User: The target is a cupin domain-containing protein from Neobacillus cucumis.

Target sequence: MLLPIKIIYHTSNERDFVPKHWHDSIEISYVLSGKIDKINVEGIEFSPEKGDIVLINSNAIHYFWLDQSESRKAVTILIPHDLIKTNYPDI

Starting minibinder sequence: GWFLYIKIDEGNGKGTIKPEGVKASEETLQEVAEAAAEFAKAFEKAEEEVEEEEEEEEEEFKEILKLAIEEAIEKVIKALKKLLSS

Here is the predicted structure of the unmutated complex.
């Protein structure tokens, strides 16, 4: 059965700004090349680089800034919180 | 909320994990980091295979990619369940 996850790419040809927000899904951010120029999660700022992974819990407030770059490729995977609840046999 | 920053060091293949807002055993945090690293490898392999097929539409590309990484994502979910149960 196909997992109901969402995949979002962030390519190097565009400047992008994802405004401050939160959601019920858990987020995996993975940098395949380049970097994420700025990410802010719950008030803490950093710049993930190639190979870095950021796991953001549901309802954590975050935003990120992607400056124009020739080499950046990053992906966001959104995992619905219900998948964790449904596949949670110990609770 | 909380988040985990997993910085992968190229030299040893294992990453440094920086938890924020969550308390968990070092063992549990390492399981999450290992699952995340395995996901990263599976994602790159799956993306390379999909590019070789020259996908014509973005939605079909993402569907094939989802199938290719499904097992790795399930391992991440399993590790996250341990994290949330502590």
């Amino acid at each position: 059965m196909l997992l109901p996850i969402k995949i979002i790419y962030h390519t190097s040809n565009e400047r992008d700004f994802v405004p401050k927000h939160w959601h019920d899904s858990i987020e995996i951010s993975y940098v395949l090349s380049g970097k994420i120029d700025k990410i802010n999660v719950e008030g803490i700022e950093f710049s993930p680089e190639k190979g870095d992974i950021v796991l953001i819990n549901s309802n954590a407030i975050h935003y990120f800034w992607l400056d124009q770059s020739e080499s950046r490729k990053a992906v966001t995977i959104l995992i619905p919180h219900d998948l964790i609840k449904t596949n949670y046999p110990d609770i | 909320g909380w988040f985990l920053y997993i910085k992968i060091d190229e030299g040893n293949g294992k990453g440094t994990i920086k938890p924020e807002g969550v308390k968990a055993s070092e063992e549990t945090l390492q399981e999450v980091a290992e699952a995340a690293a395995e996901f990263a490898k599976a994602f790159e392999k799956a993306e390379e295979e999909v590019e070789e097929e020259e996908e014509e539409e973005e939605e079909e590309f993402k569907e094939i990619l989802k199938l290719a990484i499904e097992e790795a994502i399930e391992k991440v979910i399993k590790a996250l369940k341990k994290l949330l149960s502590s």

Reply: Every structure and binding outcome discussed here is a computational prediction, not a measurement.

User: Would one expect the binder candidate p.Ile6Val/p.Lys66Tyr to bind less well than the starting baseline?

Reply: Yes, weaker binding is predicted. In the binder's first strand, Val6 keeps the backbone hydrogen bond with target Ile53, but the shorter side chain no longer rests against it. In the second helix, Tyr66 trades lysine's contacts with target Ile5 and Ile7 for Leu3. Either loss could matter, and neither mutation is kept.

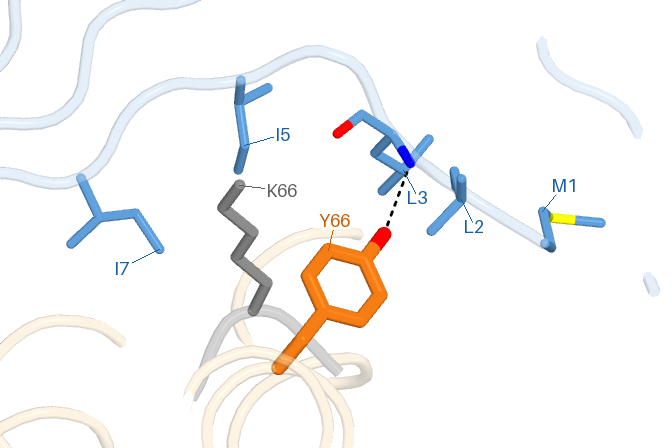
The p.Lys66Tyr site, with the old side chain gray, the new one orange, and target residues including Leu3, Ile5 and Ile7 blue. The close-ups each come from a single predicted structure, whose polar contacts are dashed; the text goes by what most predictions agree on, which may be fewer bonds.

User: Judge p.Trp2Asn/p.Leu4Ile: does predicted binding drop?

Reply: Yes, it drops sharply. In the baseline, binder Trp2 and Leu4 pair backbone to backbone with target Asn57 and Leu55 and lie against them. The candidate cannot be placed reliably on the target, so its contacts offer no explanation, though losing a large aromatic surface is a plausible cause.

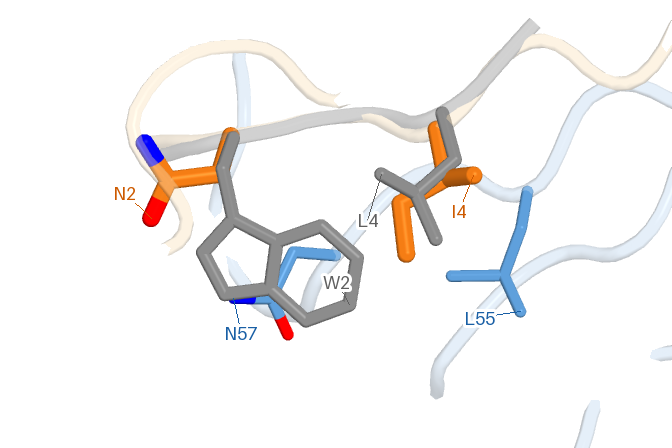
The p.Trp2Asn/p.Leu4Ile sites with target Leu55 and Asn57.

User: Is modelled binding lower or higher after p.Tyr5Met/p.Lys81Arg?

Reply: Neither; it is essentially the same, so the baseline stays. Binder Met5 still touches target Phe46 but gives up tyrosine's contacts with Pro48, Asp52 and Val54. Near the end of the second helix, Arg81 adds hydrogen bonds to the backbone of target Leu83 and Ile84. A loss and a gain may be cancelling.

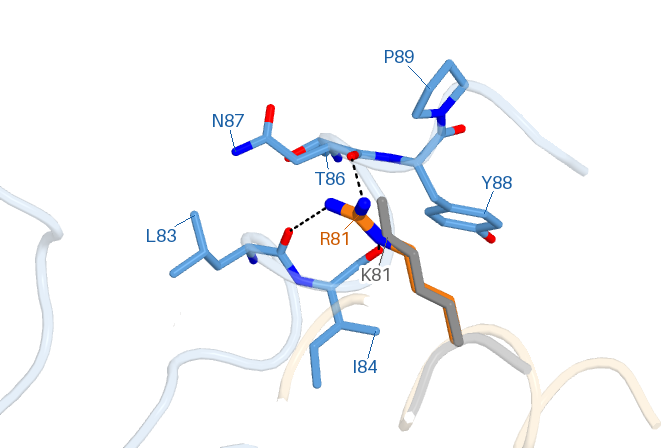
The p.Lys81Arg site with target Leu83, Ile84, Asn87 and Tyr88.

User: Real talk, is p.Ile8Val/p.Ile69Lys bad news for binding?

Reply: Yes, predicted binding suffers badly. Binder Val8 meets target Gly51 just as isoleucine does. Binder Ile69 only grazes target Ile5, and Lys69 finds no lasting partner. Meanwhile, binder Phe39 loses target Ile28 and Tyr30. A charge in nonpolar surroundings may disturb how the helices sit, but the two mutations are not separated.

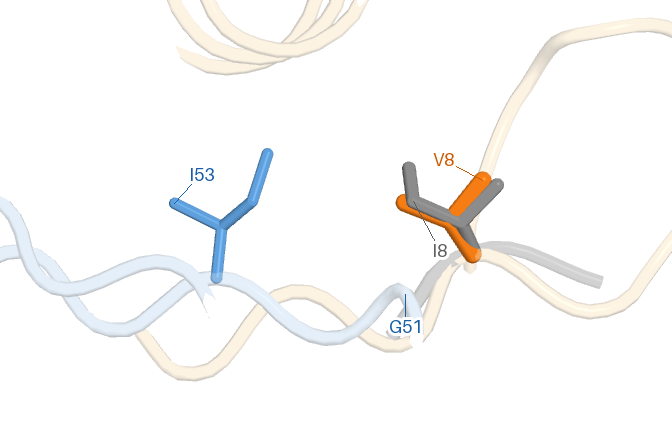
The p.Ile8Val site with target Gly51 and Ile53.

User: True or false: p.Phe43Met/p.Glu63Met would outperform the baseline.

Reply: False, the two are predicted to tie, and the baseline stands. In the first helix, Phe43 spans target Tyr9, Tyr30, Leu32 and Val75, whereas Met43 reaches only Tyr30. Binder position 63 contributes little contact either way. New contacts from binder Glu47 to target Leu32 and binder Glu58 to target Thr11 may compensate for the missing ring.

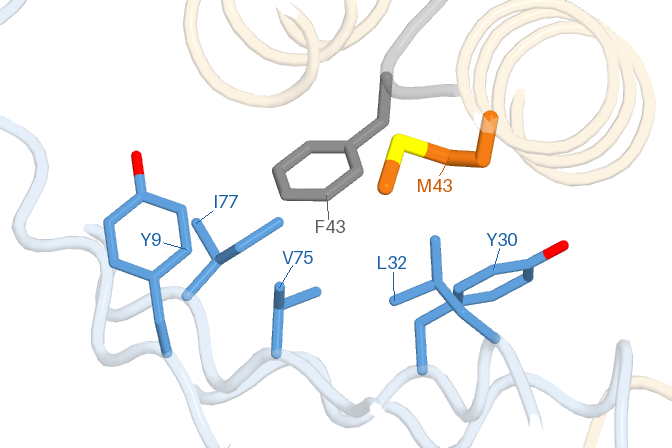
The p.Phe43Met site with target Tyr9, Tyr30, Leu32 and Val75.

User: How should p.Phe3Trp/p.Lys81Leu rank against the baseline?

Reply: Far below it in predicted binding. Binder Trp3 keeps target Val41, Ile44 and Phe46 but loses Ile56, while binder Leu81 keeps target Ile84 and Tyr88 and adds Ile91. Elsewhere, packing against target Tyr9 and Ile53 thins. The bulkier ring may shift the binder, although these modest changes do not fully explain so large a fall.

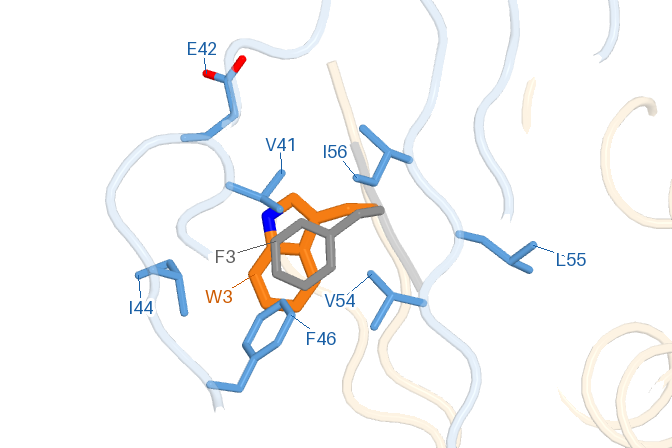
The p.Phe3Trp site with target Val41, Ile44, Phe46 and Ile56.

User: Is weaker binding predicted for p.Glu44Met/p.Phe61Asp?

Reply: Yes, much weaker binding is predicted. In the baseline, binder Glu44 hydrogen-bonds to target Tyr30, and binder Phe61 leans on target Tyr9. No trustworthy arrangement emerges for the candidate. Methionine is a poor substitute for a carboxylate's hydrogen bond, and aspartate puts charge where a ring sits, so either could be responsible.

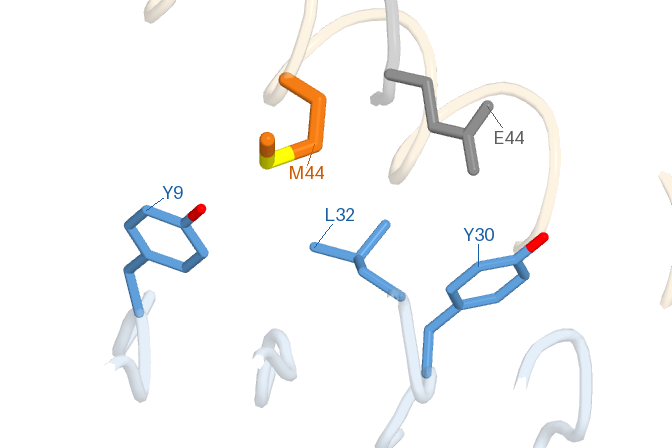
The p.Glu44Met site with target Tyr9, Tyr30 and Leu32.

User: Judge p.Glu20Leu/p.Lys62Glu: does binding drop?

Reply: No, it holds steady in the prediction, and the baseline is unchanged. In the binder's second strand, Leu20 touches target Ile44 as glutamate does. Binder Glu62 cannot donate lysine's hydrogen bond to the backbone of target Ile7. That bond may be dispensable, or offset by a new backbone bond between binder Ile8 and target Gly51.

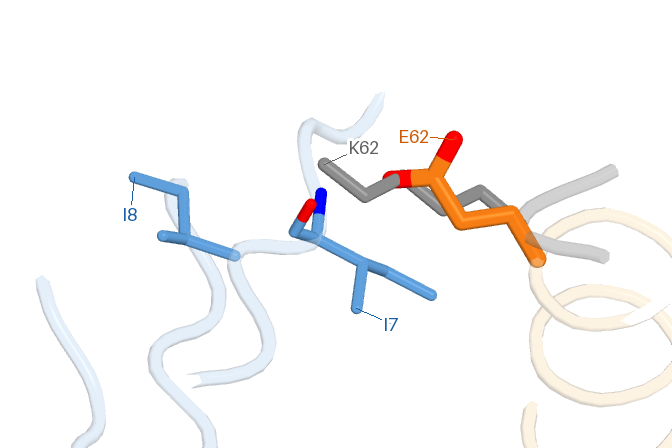
The p.Lys62Glu site with target Ile7 and Ile8.

User: Is computed binding lower or higher after p.Leu4Ile/p.Leu84Arg?

Reply: Higher, and this candidate becomes the baseline. Binder Ile4 keeps its backbone pairing with target Leu55, while binder Trp2 takes over the packing there. Beta-branched isoleucine generally suits strands. Binder Arg84 reaches target Ile91, where leucine only brushes target Ile84. Neither mutation earns the credit alone, but tolerance of Ile4 points to p.Trp2Asn as the likelier cause of that earlier pair's fall.

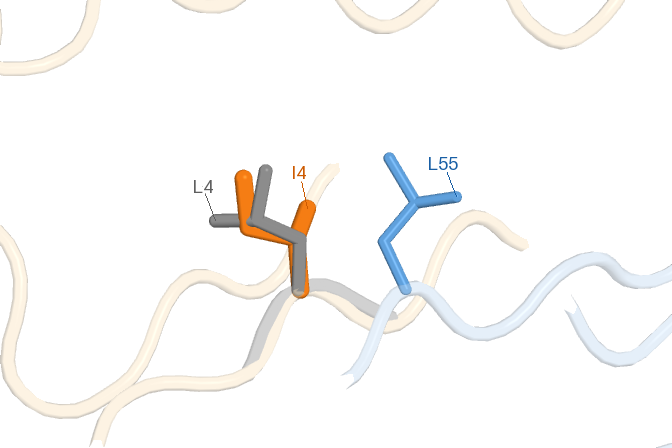
The p.Leu4Ile site with target Leu55.

User: Real talk, does p.Lys7Leu/p.Ile8Thr spell trouble for binding?

Reply: Yes, binding is predicted to suffer greatly. In the baseline, binder Lys7 forms a salt bridge with target Asp52, and binder Ile8 contacts target Gly51 and Asp52. Leucine removes the charge, and threonine shrinks the nonpolar surface. This may loosen the end of the strand, but the candidate's placement is too uncertain to tell.

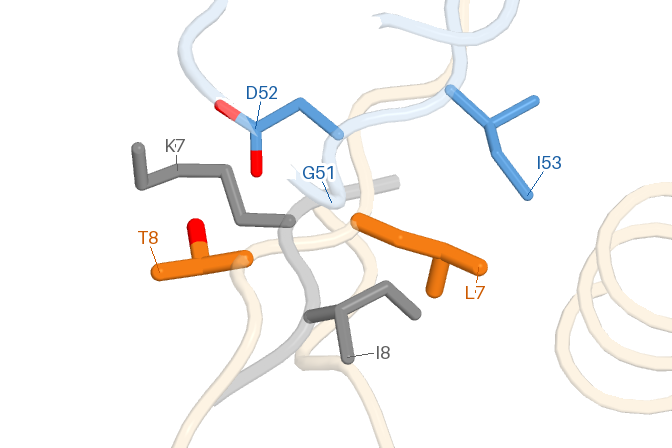
The p.Lys7Leu/p.Ile8Thr sites with target Gly51, Asp52 and Ile53.

User: True or false: p.Lys62Gln/p.Glu74Lys would outperform the baseline.

Reply: True, it is predicted to bind better, and both mutations carry forward. Binder Gln62 preserves the hydrogen bond to the backbone of target Ile7, since its amide can act as a donor. Binder Lys74 lies against target Leu3 and Ile91, whereas glutamate only skims Leu3. Binder Ile77 also gains Ile91, so a closer fit along the second helix may explain the gain.

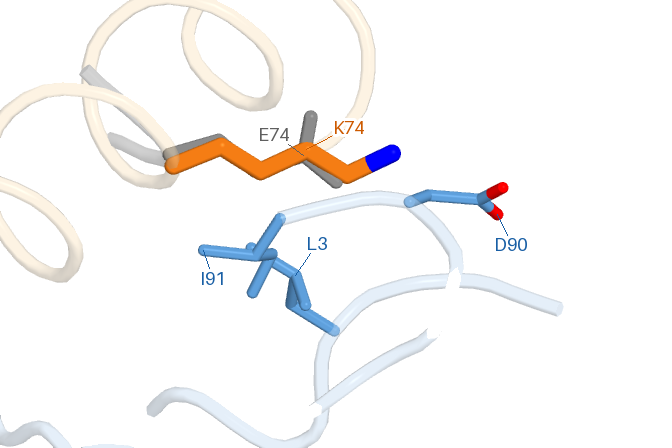
The p.Glu74Lys site with target Leu3, Asp90 and Ile91.

User: Where does p.Ile6Leu/p.Glu20Asp rank against this baseline?

Reply: Below it in modelled binding. Binder Leu6 keeps target Ile53 and adds Leu55, but the shorter Asp20 no longer reaches target Ile44. Binder Phe3 and Lys7 also lose packing against target Ile56 and Asp52, respectively. Those losses, or leucine's weaker preference for strands, may outweigh the added contact.

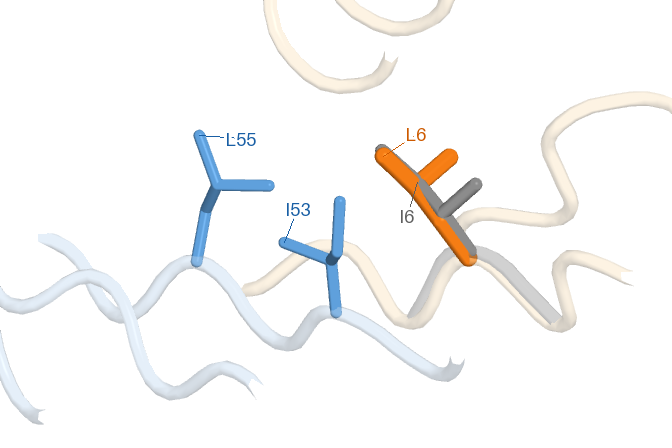
The p.Ile6Leu site with target Ile53 and Leu55.

User: Would one expect p.Gly1Asn/p.Lys81Arg to bind less well than the baseline?

Reply: No, one would expect better binding, and it becomes the new baseline. Where glycine hardly engages, binder Asn1 nestles against target Glu42, Asn57 and Ala60 and hydrogen-bonds to Asn57 and the Ser58 backbone. Binder Arg81 swaps lysine's bond to the target Thr86 backbone for bonds to those of Leu83, Ile84 and Ile91, a good use of its broad guanidinium group. Arg81 also appears in an earlier tie, so its own contribution remains uncertain.

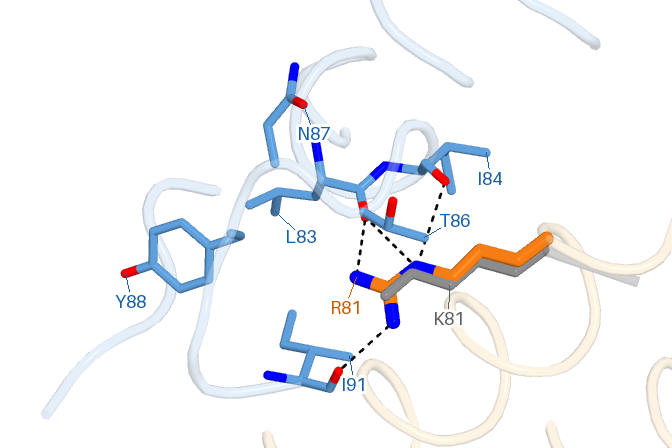
The p.Lys81Arg site with target Leu83, Ile84, Thr86 and Ile91.

User: Judge p.Lys66Gly/p.Ile73Gln: does predicted binding fall?

Reply: Yes, steeply. Binder Lys66 lays its long chain across target Leu2, Ile5 and Ile7 and bonds to the Ile5 backbone. Glycine loses nearly all of that and tends to destabilize helices. Binder Gln73 keeps target Ile5 but loses isoleucine's hold on Leu3 and Ile79. Together they probably uncover a hydrophobic stretch of the target.

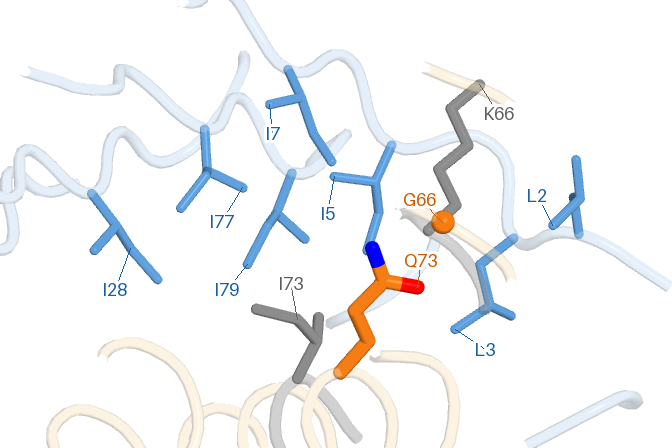
The p.Lys66Gly/p.Ile73Gln sites with target Leu2, Leu3, Ile5, Ile7 and Ile79.

User: Is expected binding lower or higher after p.Trp2Tyr/p.Ala40Ile?

Reply: Much lower. Binder Tyr2 keeps the pairing with target Asn57 but lacks tryptophan's contact with Leu55. Binder Ile40 keeps target Tyr30 and adds Ile53, yet its helix neighbours Ala36 and Phe39 lose target Ile53 and Tyr30, respectively. The smaller ring may cover too little, or the larger residue at 40 may crowd a snug fit.

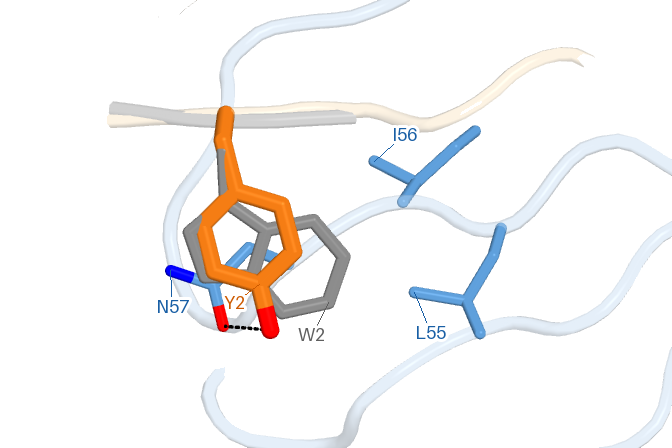
The p.Trp2Tyr site with target Leu55, Ile56 and Asn57.

User: Real talk, is p.Tyr5Asp/p.Ile6Phe bad news?

Reply: Yes, computed binding suffers heavily. Binder Asp5 replaces tyrosine's hydrogen bond to target Asp52 with a nearby like charge, and loses target Pro48. Binder Phe6 keeps target Ile53 but loses Leu55, and binder Ile8 lets go of target Gly51 and Asp52. Charge repulsion is a reasonable suspect, though the bulk of Phe6 may contribute.

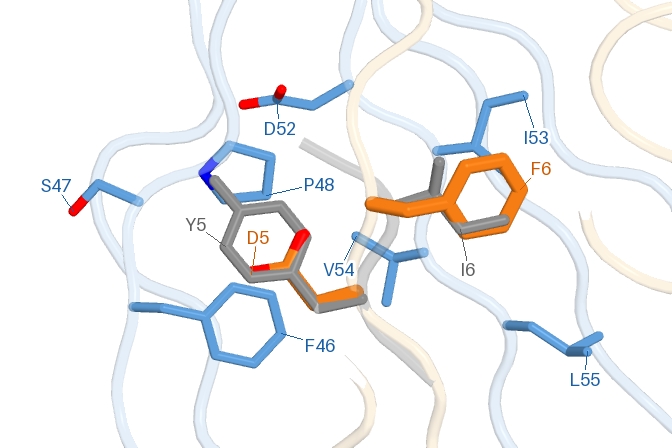
The p.Tyr5Asp/p.Ile6Phe sites with target Phe46, Pro48, Asp52, Ile53 and Leu55.

User: True or false: p.Phe43Val/p.Glu47Ala would beat the baseline.

Reply: False, it is predicted to underperform. Binder Val43 touches target Tyr30, Leu32 and Val75 but misses Tyr9. Binder Ala47 touches target Leu32, giving up glutamate's hydrogen bond to Tyr9 and salt bridge with Lys73. Withdrawing both side chains from target Tyr9 may be the cost.

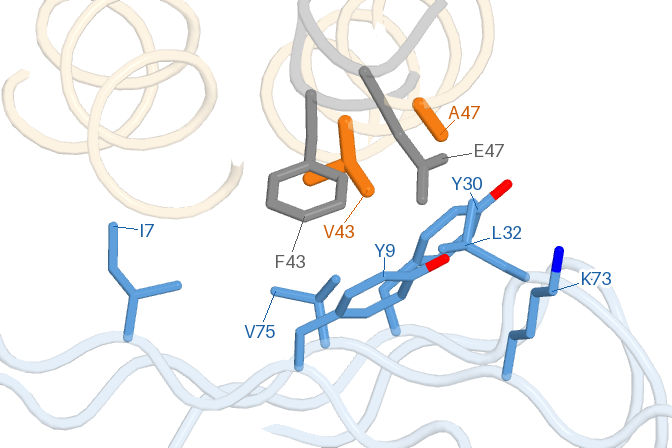
The p.Phe43Val/p.Glu47Ala sites with target Tyr9, Tyr30, Leu32, Lys73 and Val75.

User: How should p.Glu47Met/p.Glu70Asp be ranked against the baseline?

Reply: Level with it in predicted binding, so it is not adopted. Binder Met47 loses the hydrogen bond and salt bridge but still covers target Tyr9, while the shorter Asp70 nearly leaves target Leu3. This suggests that the polar bonds of binder Glu47 are dispensable while packing around target Tyr9 survives.

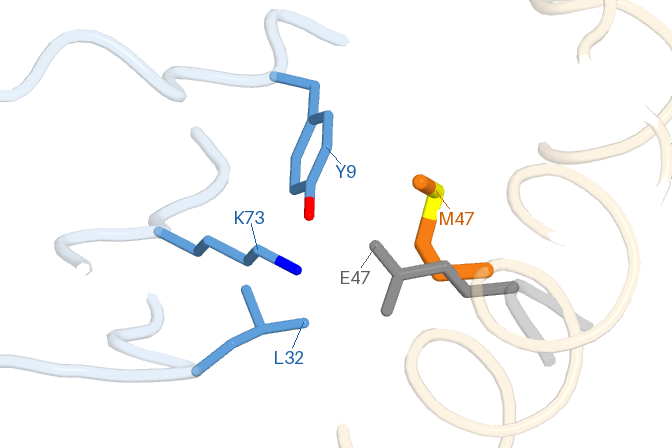
The p.Glu47Met site with target Tyr9, Leu32 and Lys73.

User: Which design comes out best overall?

Reply: The one carrying p.Gly1Asn/p.Leu4Ile/p.Lys62Gln/p.Glu74Lys/p.Lys81Arg/p.Leu84Arg. It is predicted to bind far better than the start, with a confidently modelled interface.

Its sequence: NWFIYIKIDEGNGKGTIKPEGVKASEETLQEVAEAAAEFAKAFEKAEEEVEEEEEEEEEEFQEILKLAIEEAIKKVIKALRKLRSS

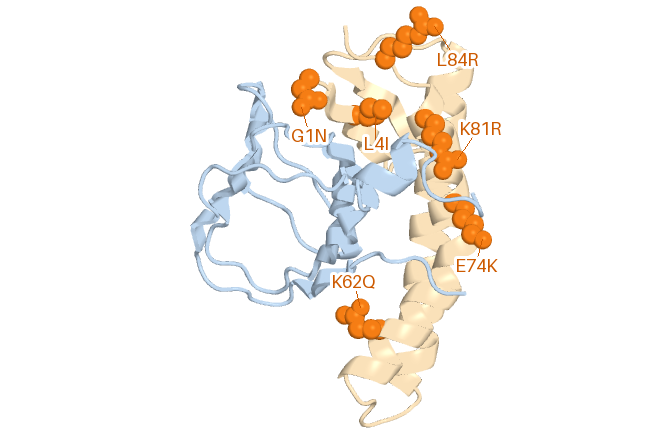
The whole final complex, with the target pale blue, the binder pale orange, and side chains that differ from the start as orange spheres.

User: What does this target want from a binder?

Reply: The predictions favor a first strand that pairs with target Ile53, Leu55 and Asn57. It carries polar Asn1, aromatic Trp2, Phe3 and Tyr5, isoleucines at 4, 6 and 8, and positive Lys7 opposite target Asp52.

On the first helix, they favor a small Ala40 between aromatic Phe39 and Phe43, with enough reach at 43 and 47 to cover target Tyr9. On the second, they favor hydrophobic Phe61, Ile69, Ile73 and Ile77, donors to the target backbone at 62, 66 and 81, and long basic side chains at 74, 81 and the nearby loop position 84, reaching target Ile91.

Because the mutations come in pairs, the warnings are inferences. The predictions disfavor candidates with an acid at binder position 5, charge at 61 or 69, no charge at 7, extra bulk at 3, 6 or 40, smaller residues at 2 or 8, or lost nonpolar contact at 66 and 73.